Sequence changes in an antibody Fv directed at a thioredoxin family protein

The target is a thioredoxin family protein from Actinomycetes, and the chain shown may be one domain of it. Many proteins of this family exchange thiols and disulfides.

Target sequence: MRVELLYFDGCPSWREAESRLIVALGRACGTSTVERVCVTDEAHAATLEFPGSPTFRVDGADLFPAADAVAGLSCRLYRTPEGLSGAPTVAQLVEALAGR

The binder is an antibody Fv, a VH domain paired with a VL domain. Residues are numbered sequentially along each chain as shown.

Starting binder sequence: VH: EVKLVESGGGLVKPGGSLKLSCAASGFTFSSYWMSWVRQSPEKRLEWVAEVRTGRNRKYYPDTVTGRFTISRDNAKNILYLEMSSLRSEDTAMYYCTRSKTYASSGLGIDYWGQGTLVTVSA VL: DILLTQSPASLSASVGETVTITCRASENVKKLLAWYQQKQGKSPQLLVYNADSLEEGVPSRFSGSGSDTQFSLKINTLQPEDFGTYYCQHRYGYSLTFGGGTKLEIK

Both the structures and the binding calls below come from computational prediction; none has been measured.

The site on the target combines a helical stretch, A43 to L48, with the edge formed by R2, E4, E35 and V37. Acidic residues lie around it, notably D41, E49 and D59. In the starting model, VH R52 forms a salt bridge with E49, while W33 of CDR-H1 packs against the same residue. CDR-H3 reaches the strands: Y102 lies on R2, E4 and D59, A103 packs on L6, V37 and L48, and S104 hydrogen-bonds with R2, E4 and E35. VL covers the helix through L32, R91, Y92, G93 and Y94, with K30 paired to D41. Each trial below is compared with the parent sequence, meaning the best design so far.

1. Trial 1 is the replacement VH R55G. With it, the association of this binder with the target is predicted to deteriorate. R55 sits in CDR-H2 and packs on the target's D68; glycine has no side chain to do so and makes no lasting contact. Nearby, VH R52 loses its hydrogen bond to the backbone of A46, although W33 gains contacts with T47 and E49. The likely cause is the loss of a long, positively charged side chain beside an acidic residue. R55 stays.

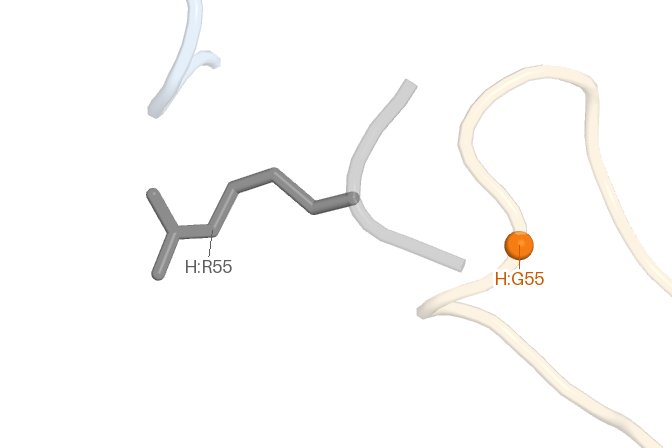
Close-up of VH R55G, with the old side chain in gray and the new one in orange; no target residue is close enough to be drawn in blue. Here and below, any dashes link polar atoms that lie close in one sampled model; some don't hold up in repeat predictions, and the text doesn't count them.

2. Trial 2 is the replacement VH L107Q. Versus the parent sequence, it is expected to bind about equally well. L107, in CDR-H3, packs on T47 and L48 of the target helix, whereas Q107 makes only slight contact with them. VH R52 gains a hydrogen bond to the backbone of T47, but VL Y92 and G93 lose contacts with D41, H44 and A43. Polar glutamine is probably a poorer partner for L48, yet the contacts do not explain why the prediction stays level. The replacement is not carried forward.

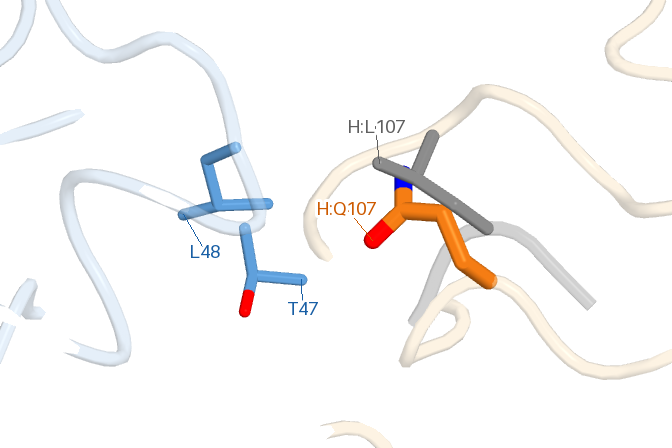
Close-up of VH L107Q with target residues T47 and L48.

3. Trial 3 is the replacement VH T53I. After it, the binder is predicted to show approximate parity in affinity with the parent sequence. T53, in CDR-H2, only grazes E49, and I53 has no stable contact with the target. VL Y92 also loses its hydrogen bond to D41 and its packing on H44. The simplest inference is that position 53 contributes little, so a change from polar to greasy matters little there. Threonine is retained.

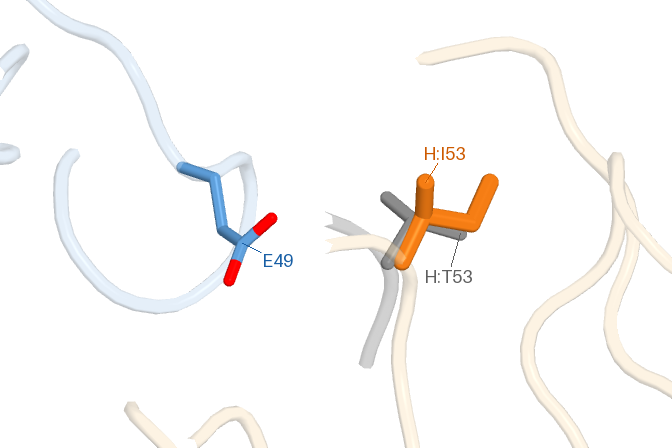
Close-up of VH T53I with target residue E49.

4. Trial 4 is the replacement VL L32R. As long as it is included, the binder is predicted to outbind the parent sequence. L32, in CDR-L1, packs on T47. R32 instead hydrogen-bonds with T40, forms a salt bridge with D41 and packs on H44. VL Y92 gives up its own contacts with D41 and H44, and VH R52 moves its hydrogen bond from the backbone of A46 to that of T47. A positive charge facing D41 plausibly accounts for the gain. L32R is carried forward into the parent sequence.

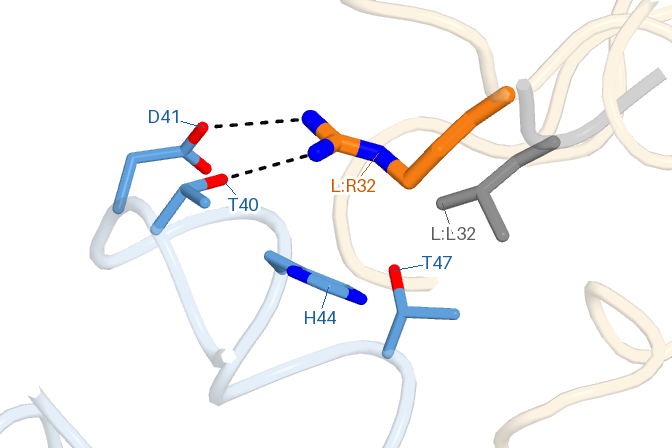
Close-up of VL L32R with target residues T40, D41, H44 and T47.

5. Trial 5 combines VH T101A + VH S104Y. With this pair, the association of the binder with the target is predicted to deteriorate severely. Both residues belong to CDR-H3. T101 lies only lightly against D59 and G60, but S104 hydrogen-bonds with R2, E4 and E35, and its backbone also bonds to E4. In the variant, neither new residue can be placed reliably. Tyrosine is much larger than serine and may not fit this polar spot, though the pair does not isolate its effect. Both replacements are dropped.

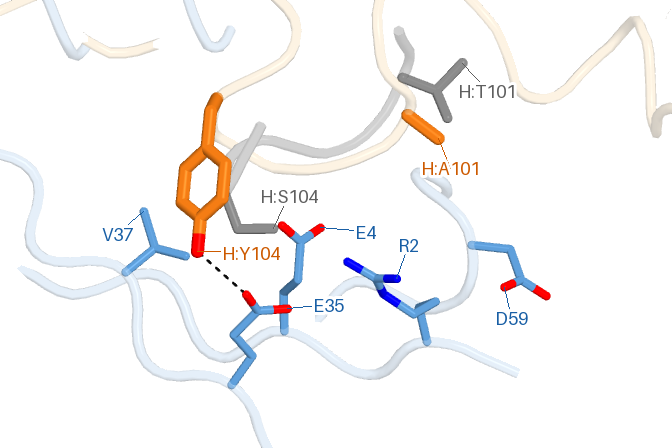
Close-up of VH T101A and VH S104Y with target residues R2, E4, E35, V37 and D59.

6. Trial 6 combines VH Y102G + VL R32F. Versus the parent sequence, the pair is predicted to bind far worse. In CDR-H3, Y102 packs on R2, E4 and D59, while G102 makes only light contact with R2 and E4. In CDR-L1, F32 packs on H44, T47 and L48 but has none of R32's polar contacts with T40 and D41. VL Y92 recovers its contacts with D41 and H44, evidently without compensating. The loss of side-chain bulk in VH and of charge in VL may both contribute; the trial cannot separate them. The parent sequence is unchanged.

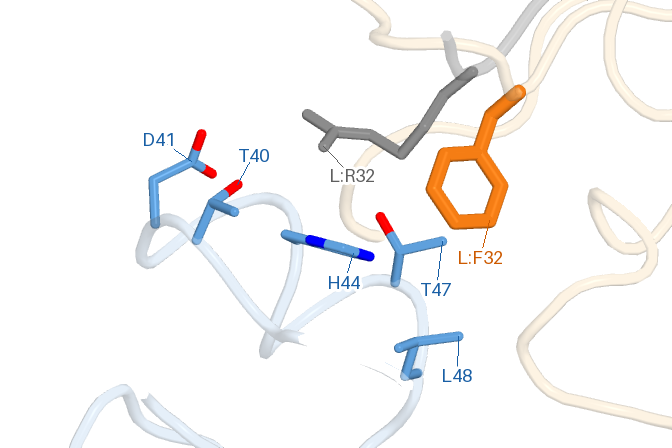
Close-up of VL R32F with target residues T40, D41, H44, T47 and L48.

7. Trial 7 combines VH R55G + VL Y92I. After these replacements, the binder is predicted to show a large loss in affinity relative to the parent sequence. In this parent, R55 hydrogen-bonds to the backbone of A67, and glycine again leaves no steady contact. In CDR-L3, Y92 packs on A43, whereas I92 only skims A43 and T47. VH R52 also loses its bond to the backbone of T47. Because R55G alone is unfavorable in the starting sequence, it may contribute here, but the share due to Y92I is unknown. Neither replacement is kept.

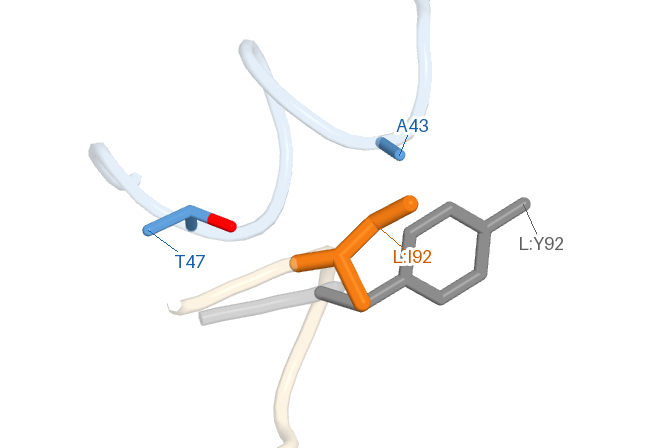
Close-up of VL Y92I with target residues A43 and T47.

8. Trial 8 is the replacement VH Y102L. As long as it is included, the binder is predicted to outbind the parent sequence. L102 packs on the same target residues as Y102, namely R2, E4 and D59, while the neighboring S104 loses its hydrogen bond to R2. The listed contacts therefore do not explain the gain. One possibility is that a smaller, aliphatic side chain fits this part of the surface more comfortably than a tyrosine ring. Y102L joins L32R in the parent sequence.

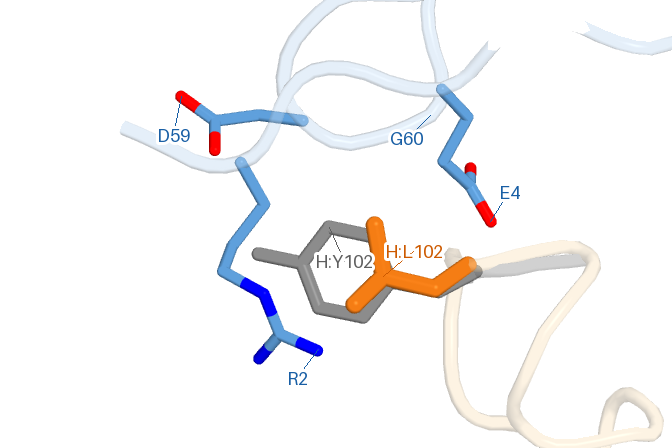
Close-up of VH Y102L with target residues R2, E4, D59 and G60.

9. Trial 9 is the replacement VL Y94H. With it, the association of this binder with the target is predicted to hold at about the same level. Y94 is in CDR-L3 and packs on A46; H94 does the same, and no other contact changes. Both side chains are aromatic rings, which probably suffices against a small alanine. Tyrosine remains in place.

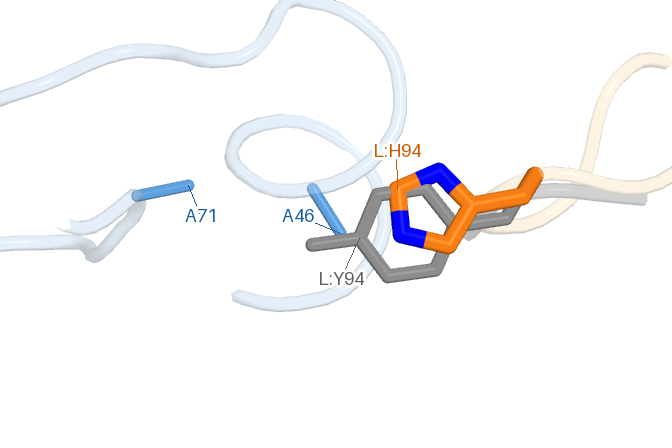
Close-up of VL Y94H with target residues A46 and A71.

10. Trial 10 combines VH W33H + VH L102K. Versus the parent sequence, the pair is predicted to bind far worse. W33 packs on E49 and L102 on R2, E4 and D59, but neither H33 nor K102 settles into a dependable position in the model. Lysine brings a positive charge towards R2, and repulsion there is a reasonable suspicion. The contribution of H33 remains unresolved. Both replacements are set aside.

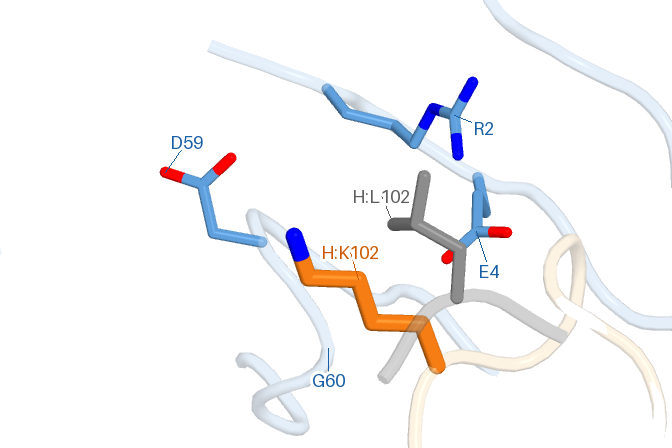
Close-up of VH L102K with target residues R2, E4, D59 and G60.

11. Trial 11 combines VH W33F + VL Y92L. After these replacements, the binder is predicted to show approximate parity in affinity with the parent sequence. F33 still packs on E49, and L92 still packs on A43. Around them, VH R52 gains a hydrogen bond to the backbone of A46 and packing on T47, and R57 gains one to the backbone of A69, while R55 loses its bond to the backbone of A67. Both new side chains are hydrophobic and preserve the direct contacts, which may explain the level result, although opposing effects could be hidden in the pair. Neither is carried forward.

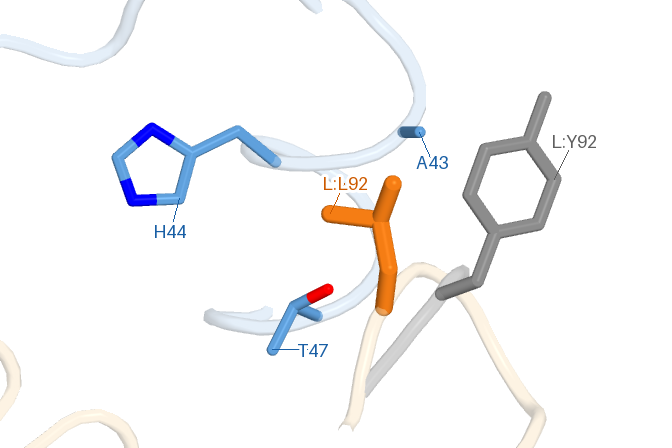
Close-up of VL Y92L with target residues A43, H44 and T47.

12. Trial 12 is the replacement VL V29I. As long as it is included, the binder is predicted to track the parent sequence closely. Position 29 belongs to CDR-L1, but neither valine nor isoleucine makes a steady contact with the target. The two are similar aliphatic side chains, so little change would be expected. Valine is retained.

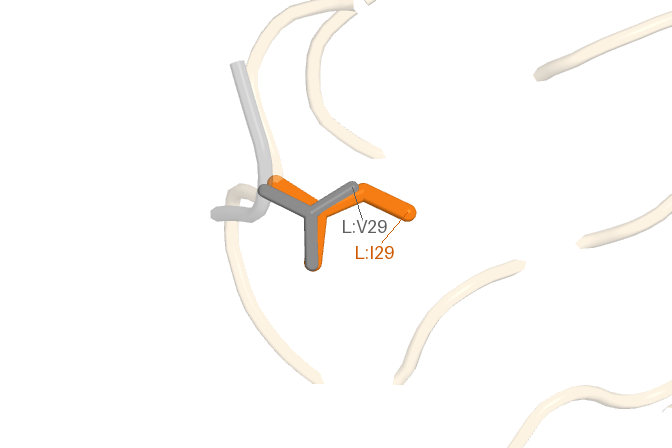
Close-up of VL V29I; no target residue is close enough to be drawn.

13. Trial 13 is the replacement VH R52P. With it, the association of this binder with the target is predicted to deteriorate severely. R52, in CDR-H2, forms a salt bridge with E49 and hydrogen-bonds to the backbone of T47. P52 has no trustworthy placement in the model. Proline carries no charge and cannot replace either interaction, which is the likely reason for the loss. As the only replacement in the trial, it points directly to position 52. Arginine stays.

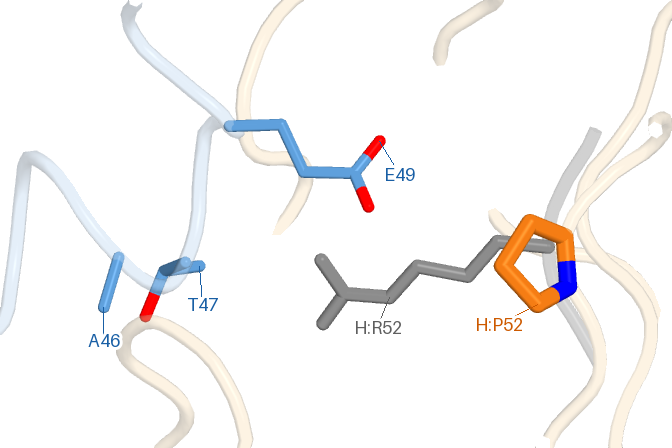
Close-up of VH R52P, with the variant laid onto the earlier design's pose and target residues A46, T47 and E49.

14. Trial 14 combines VH W33Y + VH G108A. Versus the parent sequence, the pair is predicted to bind better. Y33 keeps the packing on E49 and adds a hydrogen bond to the backbone of T47. Position 108, in CDR-H3, touches nothing on the target before or after. VH R52 and R57 gain the same contacts with A46, T47 and A69 as in trial 11, while VL K30 loses its salt bridge with D41. Tyrosine's combination of aromatic ring and polar group may help, but G108A is not tested separately. Both replacements enter the parent sequence.

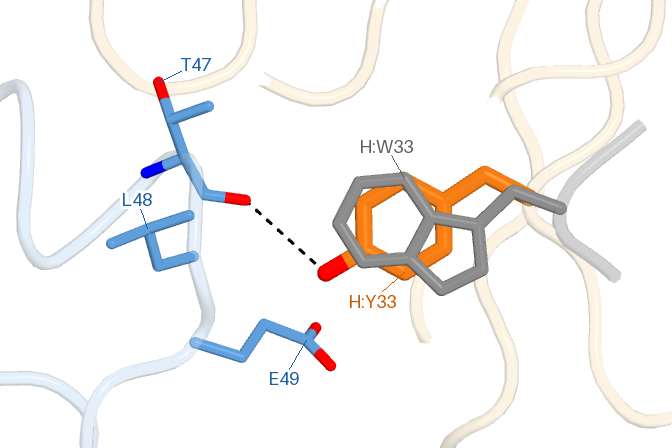
Close-up of VH W33Y with target residues T47, L48 and E49.

15. Trial 15 combines VH L102R + VL G93D. After these replacements, the binder is predicted to show a large loss in affinity relative to the parent sequence. R102 still packs on R2 and E4 but loses D59, and its positive charge lies close to that of R2. In CDR-L3, D93 preserves the backbone hydrogen bonds with A43 and T47 and also packs on A43; VL K30 regains its salt bridge with D41. Repulsion between R102 and R2 is the most evident liability, though D93 cannot be excluded as a contributor. Neither replacement is kept.

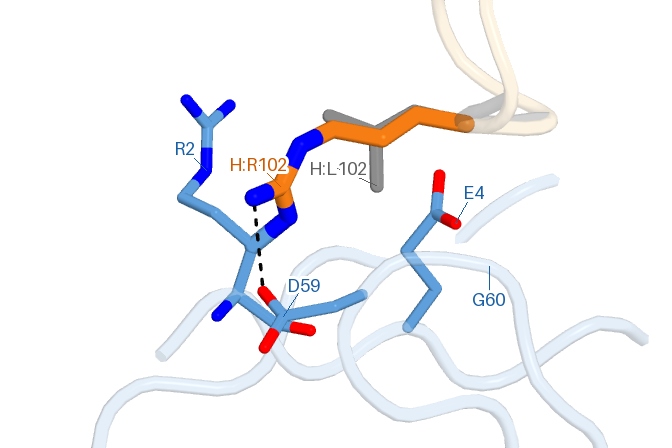
Close-up of VH L102R with target residues R2, E4, D59 and G60.

The overall best design is therefore the one from trial 14. It carries VL L32R, VH Y102L, VH W33Y and VH G108A, and is predicted to bind far better than the starting sequence.

Final binder sequence: VH: EVKLVESGGGLVKPGGSLKLSCAASGFTFSSYYMSWVRQSPEKRLEWVAEVRTGRNRKYYPDTVTGRFTISRDNAKNILYLEMSSLRSEDTAMYYCTRSKTLASSGLAIDYWGQGTLVTVSA VL: DILLTQSPASLSASVGETVTITCRASENVKKRLAWYQQKQGKSPQLLVYNADSLEEGVPSRFSGSGSDTQFSLKINTLQPEDFGTYYCQHRYGYSLTFGGGTKLEIK

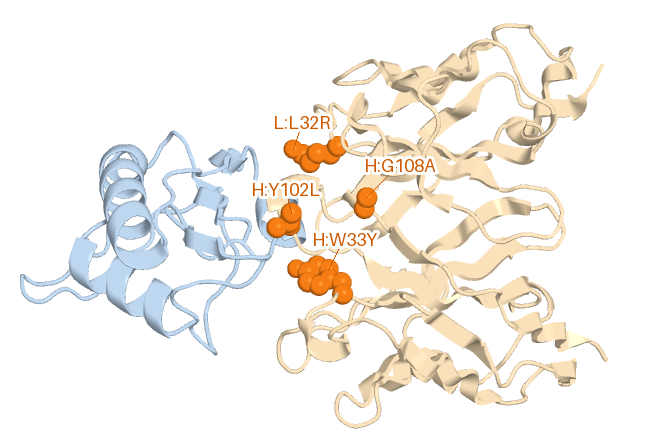
The whole final complex, with the target in pale blue, the binder in pale orange and the side chains that differ from the start as orange spheres.

What this target wants from a binder, as far as the predictions go, is positive charge at its acidic points and compact side chains between them. The clearest case is VH 52, where arginine meets E49 and the backbone of A46 and T47, and proline is strongly disfavored. Arginine is likewise favored at VL 32, facing T40 and D41; leucine is weaker, and phenylalanine appears only in a failing pair. VH 55 also favors arginine over glycine, though its contacts shift between models.

Positive charge is not welcome everywhere. At VH 102, beside R2, the predictions favor leucine over tyrosine, while lysine, arginine and glycine all occur in pairs that fare far worse. At VH 33 an aromatic side chain looks suitable, with tyrosine in the best design and histidine in a failing pair. VH 104 is best left as a small, polar serine near E4 and E35, although the evidence against tyrosine is also from a pair.

On VL, G93 supplies backbone hydrogen bonds to the helix and is prudently left alone. Position 94 accepts tyrosine or histidine against A46, and position 92 seems to tolerate leucine, with isoleucine in doubt. VH 53, VH 107 and VL 29 appear forgiving of the single changes tried, so they offer less leverage than the charged positions.